Lecture notes: reworking an antibody Fv against SdhE

The target is the FAD assembly factor SdhE from Gammaproteobacteria, and the binder is an antibody Fv.

Target sequence: MREMREMREQREDDRQYDRVLWRSRRGMLELDLVLVDFARARYALLPCVEQAAYRGLLDQDDWTVWDWLQRRATPPAAYAAIVESIVAFVADGVHQRRE

Starting heavy and light chains, each numbered sequentially from its own first residue: VH: EVQLQESGPSLVKPSQTLSLTCSVTGDRLRGLTVSWIRKFPGNKLEYMGYIDYDGDTYYHPSLKSRISITRDTSKNQHYLQLSSVTTEDTATYYCANHKQFYWGEGTLVTVSA VL: DIVLTQSPATLSVTPGDSVSLSCRASQSVYDDLHWYQQKSHESPRLLIKYSSKLASGIPSRFSGSGSGTDFTLSINSVETEDFGMYFCQQDAYPLLTFGGGTKLEIK

Predicted starting complex, target first:
Amino acid sequence: MREMREMREQREDDRQYDRVLWRSRRGMLELDLVLVDFARARYALLPCVEQAAYRGLLDQDDWTVWDWLQRRATPPAAYAAIVESIVAFVADGVHQRRE
Amino acid sequence: EVQLQESGPSLVKPSQTLSLTCSVTGDRLRGLTVSWIRKFPGNKLEYMGYIDYDGDTYYHPSLKSRISITRDTSKNQHYLQLSSVTTEDTATYYCANHKQFYWGEGTLVTVSA
Amino acid sequence: DIVLTQSPATLSVTPGDSVSLSCRASQSVYDDLHWYQQKSHESPRLLIKYSSKLASGIPSRFSGSGSGTDFTLSINSVETEDFGMYFCQQDAYPLLTFGGGTKLEIK
Repeated sequence: MREMREMREQREDDRQYDRVLWRSRRGMLELDLVLVDFARARYALLPCVEQAAYRGLLDQDDWTVWDWLQRRATPPAAYAAIVESIVAFVADGVHQRRE
Repeated sequence: EVQLQESGPSLVKPSQTLSLTCSVTGDRLRGLTVSWIRKFPGNKLEYMGYIDYDGDTYYHPSLKSRISITRDTSKNQHYLQLSSVTTEDTATYYCANHKQFYWGEGTLVTVSA
Repeated sequence: DIVLTQSPATLSVTPGDSVSLSCRASQSVYDDLHWYQQKSHESPRLLIKYSSKLASGIPSRFSGSGSGTDFTLSINSVETEDFGMYFCQQDAYPLLTFGGGTKLEIK
């Protein structure tokens, strides 16, 4: 009973991850470079609260999200931490260039 | 505003390769992701595929052996090649961005002997 | 492949009538279902995105509802400019698909 319930929960987490990864594709190259790479590298490692914040971020208008990521506007409190995590991820990627 | 425009030949012979170009203008960012969609006689729409932000391609399974989608980011152009065409490939071809809901004007391609 | 089945194939109405168009998905597409209008010799025009969100510049007589597998486009008081083809489209999965369309024509 417990093992079957845990298997169902794991499959649901995998579907949620796959859907988050798909939804991170915004169809704008600069946003896709930021959001898809962030989701692949960090989403599964985020605390549940931050995972929920990221999912909520994906419901926001793309130009609004872009302005937050570019520090042209202040995100609402609900998204402040996840936006900072994304900005930090982008800064690390720039300093960790490969060949 | 963002505009997408298809260009290429309007008539192609069977067994040849159909080659189309999509030009994107007015884009504030480095470019839109571009998908290719075609509309057959009889008003059926078919998603053909796209090239992702990192260069990976996603193709309709029925076209996978004949289709190639590429891009040139320096020219902000995207390319469709469909090899071994038949009369069943006669359609209006669109380039589009399915996430931002932009569509080109479409170009009719007729495959005829 | 996710199959989108639109019904009816053709809907004949008089201007002023209110109508509903159906789109049924073969499996859940969540809310990732969009509605387009296409008139002859034109590109598709987005009406409704994400099941129920009215696109910019679209008259409020258009509305959408549903989630999962069953979706409806409603036109309250059809106008002469509304005649043409209507398509649903899903992007819940990487292989995008379109419905077969509903033709809205004058009675």

Nobody measured binding here: every structure, contact and effect described below is the output of a structure prediction model.

The first mutant carried one heavy-chain swap in CDR-H1, G31->D. In the starting design, the incumbent at this point, G31 formed a backbone-to-backbone hydrogen bond with the target's L29. The mutant is predicted to bind more weakly, so the incumbent stayed. The model could not settle on a position for D31. Glycine has no side chain, and adding a charged one may have disturbed the close backbone pairing.

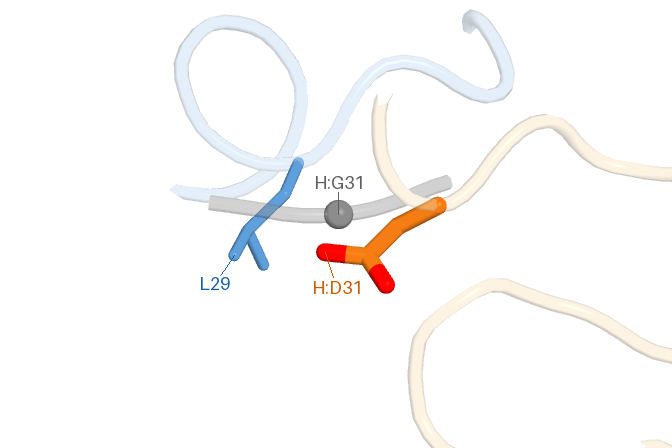
Heavy-chain G31->D beside the target's L29, with the old residue in gray, the new one in orange and the target in blue. Each close-up shows one of several predicted models, with close polar atoms joined by dashes; some don't hold up in repeat predictions, and the text doesn't count them.

A light-chain swap in CDR-L3 followed, A92->M. The small A92 made only slight contact with the target's R19 and W22. This mutant comes out ahead in the prediction and became the new incumbent, carrying M92 forward. M92 itself made only light contact, with the target's R15 and W22. Elsewhere, heavy-chain H98 now packed against W22, the K99 side chain hydrogen-bonded to the backbone of W22, and the backbone of light-chain S28 hydrogen-bonded to R15, while light-chain P94 lost its packing on W22. A longer nonpolar side chain probably suits the area around W22, though M92's own contacts are too slight to explain the gain fully.

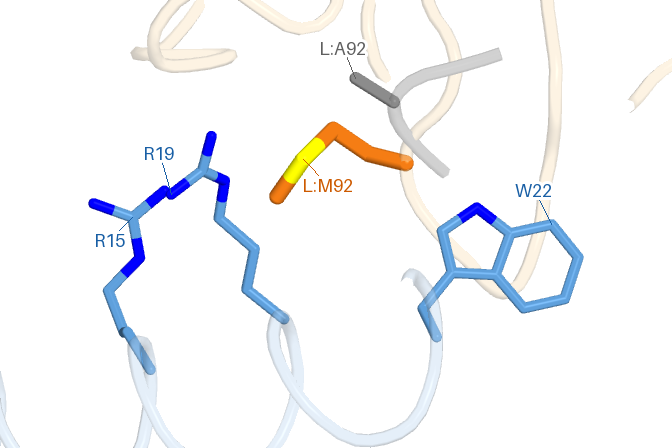
Light-chain A92->M near the target's R15, R19 and W22.

The next mutant paired two heavy-chain swaps in CDR-H2, Y50->V and Y53->F. Y50 packed on the target's W22. Y53 packed on D32, L33 and V36 and hydrogen-bonded to D37 and R40. The pair is predicted to be strongly deleterious, and the incumbent was kept. V50 had no steady contact with the target. F53 still packed on D32, L33 and V36, and added L29, but its hydrogen bonds were gone. The heavy chain also lost D52's packing on R25, D54's salt bridge with R40 and H98's packing on W22, while its L32 gained M28. The likely cost is a missing ring at 50, a missing hydroxyl at 53, or both; the pair cannot say which.

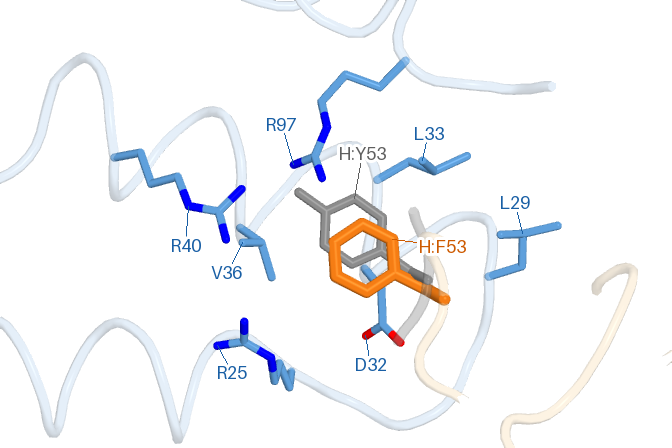
Heavy-chain Y53->F among the target's R25, L29, D32, L33, V36, R40 and R97.

Two more heavy-chain swaps came together: D56->Y in CDR-H2 and K99->D in CDR-H3. D56 had no steady target contact. K99 was busy, with its side chain hydrogen-bonded to the backbone of the target's W22 and packed against W22, R25, R26 and G27. The model predicts a large loss, and nothing was carried forward. Neither new residue was placed with confidence. An acid might look attractive near R25 and R26 on charge alone, but D is much shorter than K and may not cover the same ground. Position 56 changed too, so the blame cannot be assigned here.

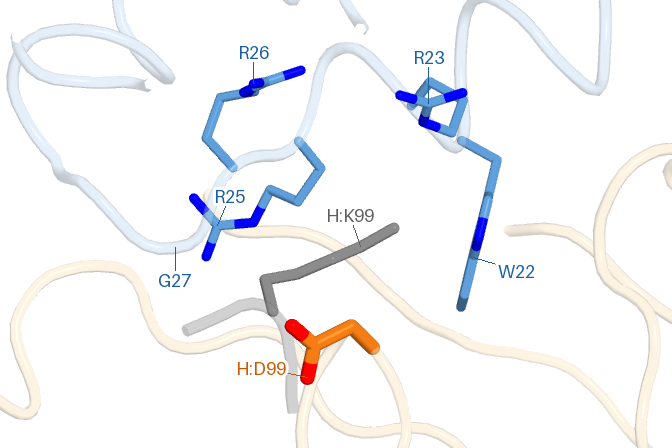
Heavy-chain K99->D near the target's W22, R23, R25, R26 and G27.

In CDR-H1 of the heavy chain, R30->T was combined with L32->Y. Both old residues had light contacts only, R30 with the target's L29, and L32 with G27 and M28. This mutant is predicted to bind far more weakly, leaving the incumbent in place. The whole binder settled differently on the target. T30 packed on E30, and Y32 lightly met G27 and W63. Heavy-chain Y53 moved to L29 and G27 and hydrogen-bonded to D32, but lost L33, and Y50 lost W22. One possible factor is that T offers no positive charge to the acidic E30, though the two swaps cannot be separated.

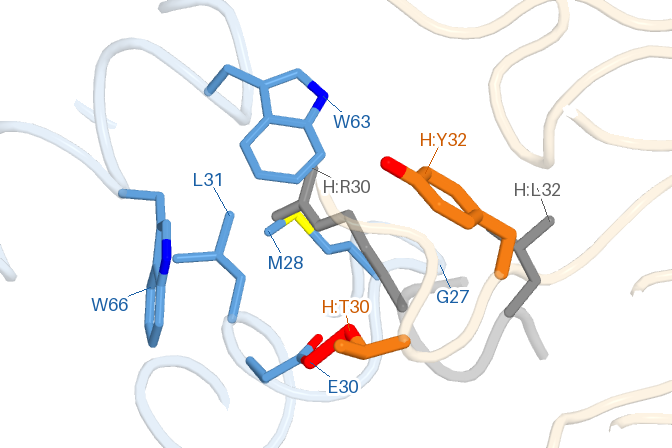
Heavy-chain R30->T and L32->Y near the target's G27, M28, E30, L31, W63 and W66.

A single light-chain swap in CDR-L1 came next, Y30->F. Y30 hydrogen-bonded to the target's E12 and packed on R15 and R19. The swap is predicted to be deleterious, and the incumbent held. F30 kept R15 and R19 and added Q16, but the bond to E12 disappeared. Light-chain M92 gained packing on R19, while heavy-chain G31 lost its backbone bond with L29 and D54 its salt bridge with R40. The missing hydroxyl is the direct change, but with distant contacts shifting as well, it may not be the whole story.

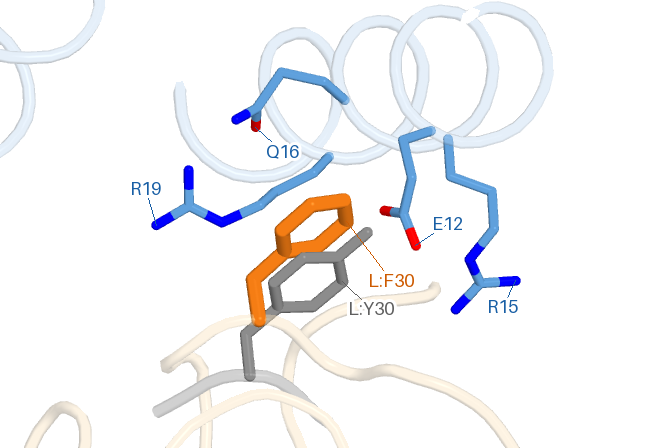
Light-chain Y30->F beside the target's E12, R15, Q16 and R19.

The next mutant had one heavy-chain swap in CDR-H1, T33->I. T33 packed on the target's G27 and shared a backbone-to-backbone hydrogen bond with it. The prediction is neutral, so the incumbent was retained. I33 kept the backbone bond and spread its packing over G27, M28 and L29. Light-chain D91 gained packing on W22, but H98's packing on W22, Q100's on M28 and the S28 backbone bond to R15 were lost. The extra nonpolar contact was perhaps offset by these losses.

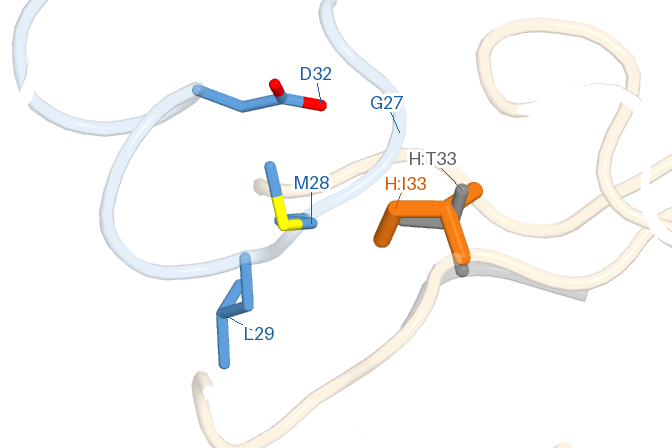
Heavy-chain T33->I near the target's G27, M28, L29 and D32.

Position 53 returned in a heavy-chain pair, R30->V with Y53->D. As before, R30 lightly touched the target's L29, while Y53 packed on D32, L33 and V36 and hydrogen-bonded to D37 and R40. A large predicted loss resulted, and the incumbent survived. The model was unsure where either new side chain sits. D53 would bring a negative charge toward the target's own acids, D32 and D37, which may have hurt. The share due to R30->V is unknown.

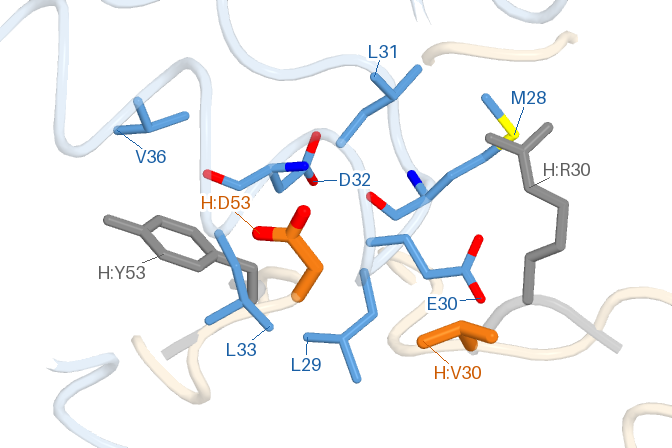
Heavy-chain R30->V and Y53->D, laid onto the earlier design's pose, near the target's M28, L29, E30, L31, D32, L33 and V36.

Heavy-chain K99 was then changed by itself, K99->Y. The old lysine still held the backbone of the target's W22 and packed on W22, R25, R26 and G27. Far weaker binding is predicted, and the incumbent was unchanged. Y99 had no dependable position. With no second swap, the loss belongs to this change: a stiff aromatic ring is probably a poor stand-in for a long, flexible, charged chain.

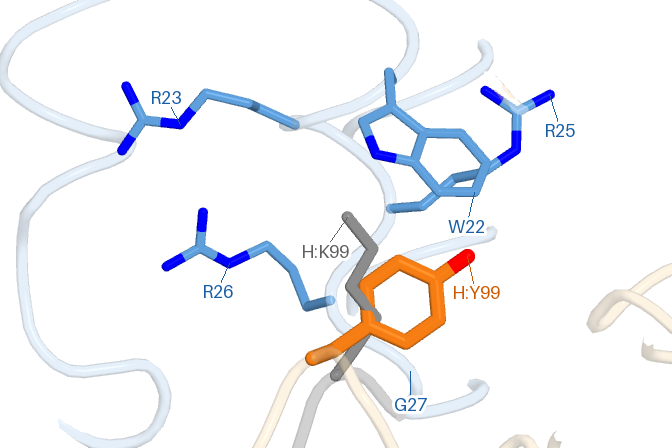
Heavy-chain K99->Y near the target's W22, R23, R25, R26 and G27.

Heavy-chain Y50->V was also tried alone. Y50's contact was its packing on the target's W22. Again the mutant falls far behind in the prediction, and the incumbent remained. V50 found no steady partner, and the D54 salt bridge with R40, H98's packing on W22 and the S28 backbone bond to R15 all went. V is smaller and has no aromatic face to offer W22. This swap is enough for a large predicted loss, although what Y53->F added in the earlier pair is still open.

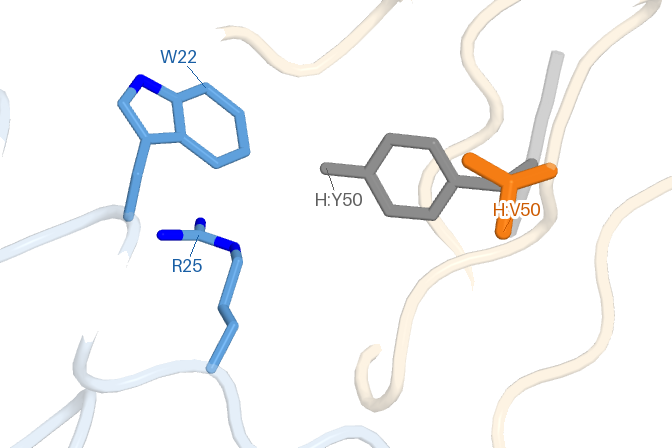
Heavy-chain Y50->V near the target's W22 and R25.

A gentler replacement at the lysine was K99->Q, again in the heavy chain. K99 had the same contacts as before, with W22, R25, R26 and G27 of the target. The mutant is predicted to bind more weakly, though not by the large margin seen with Y, and the incumbent stood. Q99 packed only on R26, and its neighbor Q100 lost M28. Q is polar but shorter and uncharged, so it probably cannot match lysine's reach.

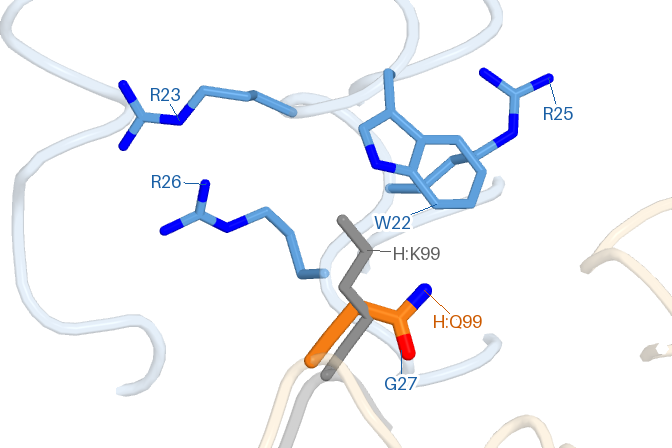
Heavy-chain K99->Q near the target's W22, R23, R25, R26 and G27.

Heavy-chain T33->I then reappeared, joined by light-chain Y93->P in CDR-L3. T33 packed on the target's G27 and paired with its backbone; Y93 packed on W22. Together they are predicted to be beneficial, and both entered the incumbent. P93 packed on D18, R19 and W22. I33 now packed on R25, without the backbone bond to G27. In the heavy chain, R28 gained a salt bridge with E30, Y53 gained packing on R25, and K99 hydrogen-bonded to the backbone of R25; G31's backbone bond with L29 and Y53's packing on L33 were lost. T33->I alone had been neutral in the same incumbent, so the gain points to Y93->P or to the combination. Proline's compact nonpolar ring may simply suit W22.

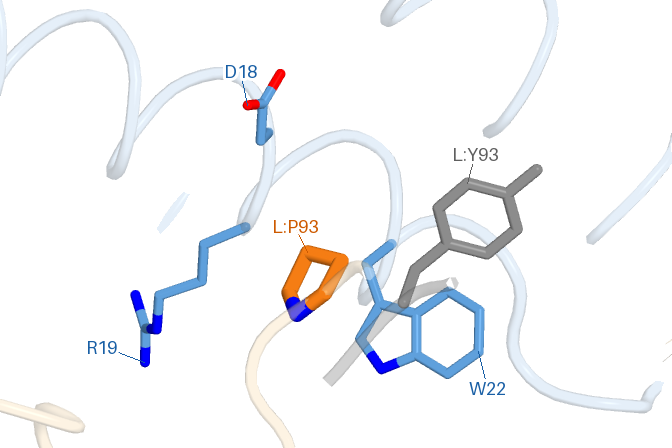
Light-chain Y93->P near the target's D18, R19 and W22.

With the incumbent changed, light-chain Y30->F was tested again. Y30 hydrogen-bonded to the target's E12 and packed on Q16 and R19. This time the prediction shows no real difference, and the incumbent kept Y30. F30 packed on R15, Q16 and R19, and light-chain Q27 gained R15. The bond to E12 was lost in both tests, so the value of that hydroxyl seems to depend on the rest of the interface.

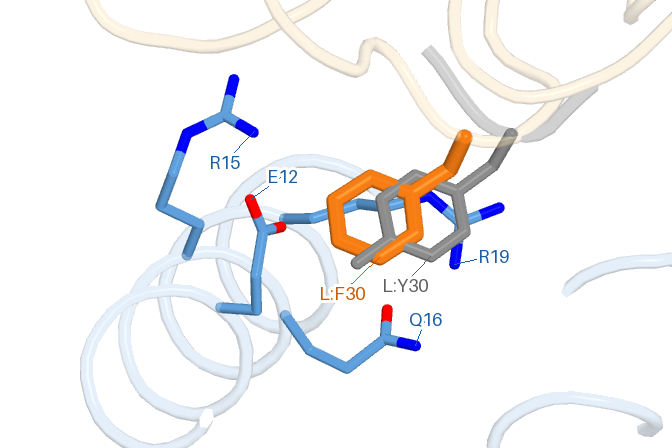
Light-chain Y30->F in the later incumbent, beside the target's E12, R15, Q16 and R19.

Heavy-chain L32->Y also returned, now without a partner. L32 had no steady contact with the target. The mutant is predicted to bind more tightly, and Y32 was carried forward. Y32 packed on the target's L29. Nearby, the heavy chain's own L29 packed on the target's L29 and E30 and formed a backbone-to-backbone hydrogen bond with that L29. In exchange, R28 lost E30 and W63, and Y53 lost R25. A larger aromatic side chain probably gives the nonpolar L29 more to pack against. The earlier failure alongside R30->T may reflect that partner or the older background; these results cannot decide.

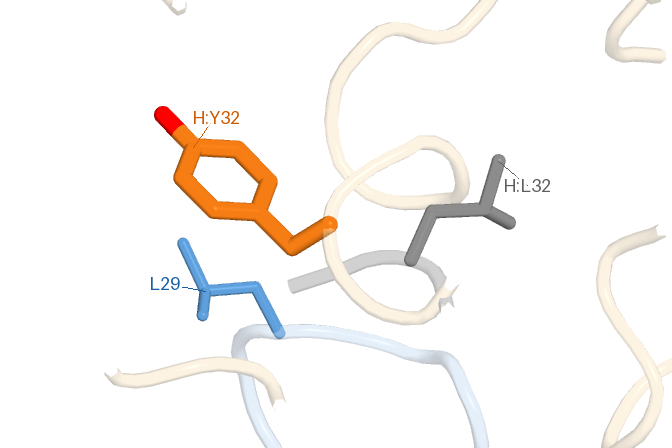
Heavy-chain L32->Y beside the target's L29.

The light chain has a Y50 of its own, in CDR-L2, and it was changed by Y50->S. It packed on the target's R23. The swap is predicted to be neutral, and the incumbent stayed. S50 had no steady contact. Packing against one long, flexible arginine was perhaps worth little, in contrast to heavy-chain Y50 on W22.

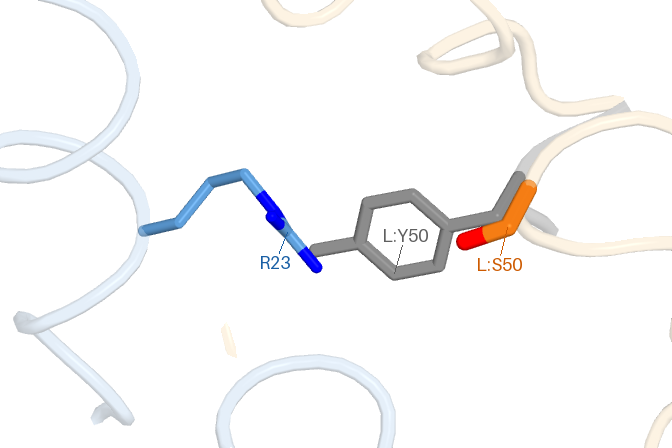
Light-chain Y50->S near the target's R23.

Light-chain D91->S, in CDR-L3, followed. D91 hydrogen-bonded to the target's W22 through both its backbone and its side chain. A predicted loss followed, and the incumbent was kept. S91 only grazed W22. In the heavy chain, R28 regained E30 and W63 and R30 packed on L29, but the chain's own L29 lost its contacts with L29 and E30 of the target. Serine is polar but shorter and uncharged, so it may not sustain D91's bonds.

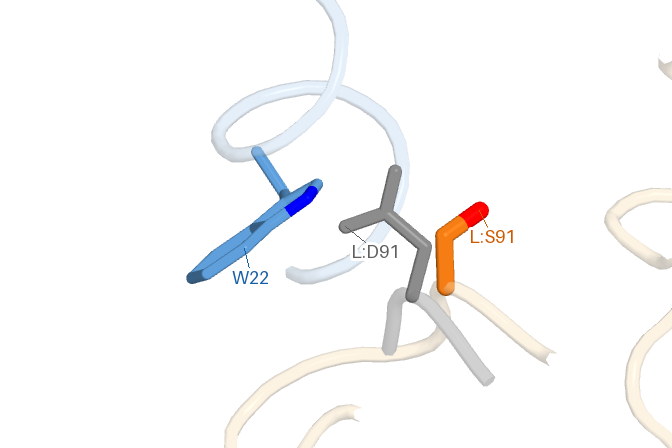
Light-chain D91->S beside the target's W22.

Next came a reversal of charge in CDR-H2, heavy-chain D52->R. D52 packed on the target's R25 and formed a salt bridge with it. The mutant is predicted to bind far more weakly, so the incumbent was not replaced. R52 still packed on R25, but now as a like charge, and the binder shifted on the target. New salt bridges linked heavy-chain D54 to R25 and light-chain D32 to R23, while heavy-chain L29 lost its contacts. Repulsion between the two arginines is the likely reason.

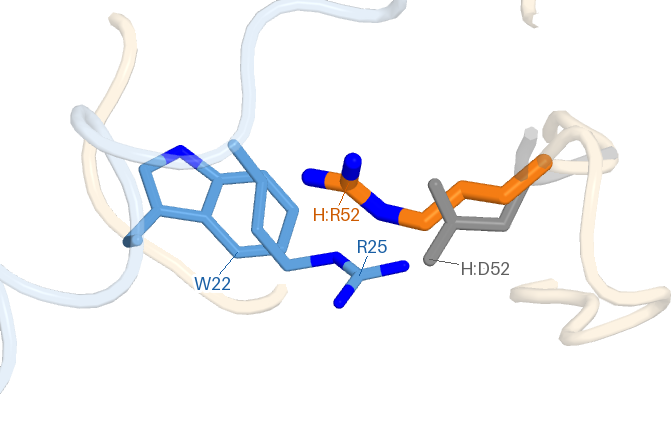
Heavy-chain D52->R near the target's W22 and R25, with the old binder laid onto the new pose.

The last mutant carried light-chain L96->M in CDR-L3. L96 packed on the target's W22. The prediction puts it level with the incumbent, which was kept. M96 touched W22 more lightly. Both side chains are nonpolar and similar in size, which may be why little changed.

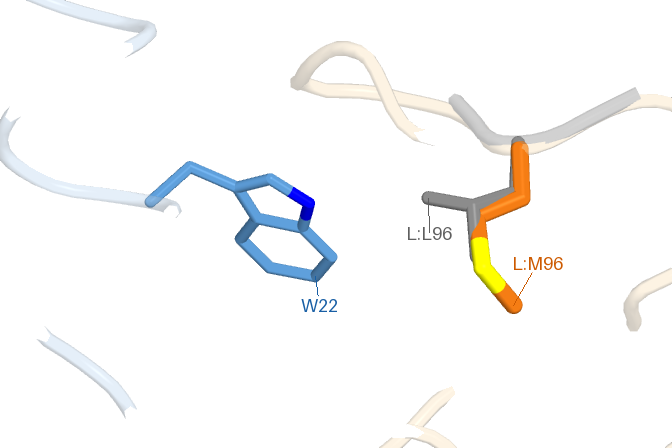
Light-chain L96->M beside the target's W22.

The best design overall is therefore the incumbent that gained L32->Y. It carries heavy-chain L32->Y and T33->I with light-chain A92->M and Y93->P, and is predicted to bind far more tightly than the start.

Final heavy and light chains: VH: EVQLQESGPSLVKPSQTLSLTCSVTGDRLRGYIVSWIRKFPGNKLEYMGYIDYDGDTYYHPSLKSRISITRDTSKNQHYLQLSSVTTEDTATYYCANHKQFYWGEGTLVTVSA VL: DIVLTQSPATLSVTPGDSVSLSCRASQSVYDDLHWYQQKSHESPRLLIKYSSKLASGIPSRFSGSGSGTDFTLSINSVETEDFGMYFCQQDMPPLLTFGGGTKLEIK

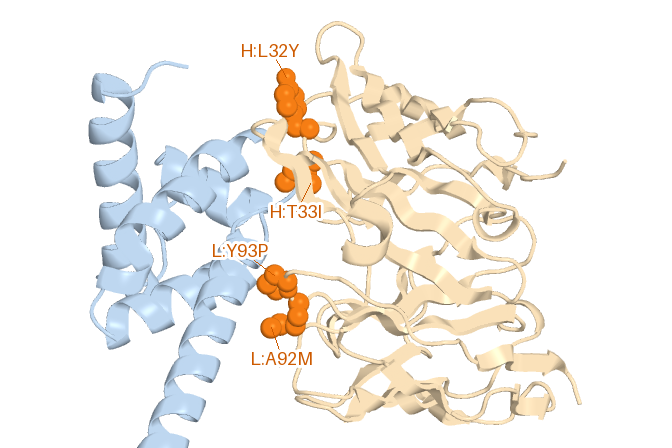
The whole final complex, with the target in pale blue, the binder in pale orange and the side chains that differ from the start as orange spheres.

What does this target want from a binder? The predictions favor building around W22. Heavy-chain 50 should offer an aromatic ring, since V cost a great deal even alone. Heavy-chain 99 should stay a lysine: Y and Q each lost alone, and D lost in a pair. Light-chain 91 favors D over S. Around them, nonpolar side chains suit light-chain 92, 93 and 96, with M helpful at 92, L or M equivalent at 96, and P promising at 93, though it was tested only with T33->I.

The arginines and acids call for matched charge. Heavy-chain 52 should be acidic to meet R25, and a positive charge there should be avoided. Keeping Y at heavy-chain 53 and R at 30 is the cautious choice, because their replacements failed only in pairs. In the final model, Y53 packs on L29, D32, L33 and V36 and hydrogen-bonds to D37, while R30 forms a salt bridge with E30.

Near the target's L29, the predictions favor Y at heavy-chain 32 in the later background and G rather than D at 31, while I is tolerated at 33. Light-chain 30 can be Y or F in the later background, with Y the safer choice, and light-chain 50 appears free to vary.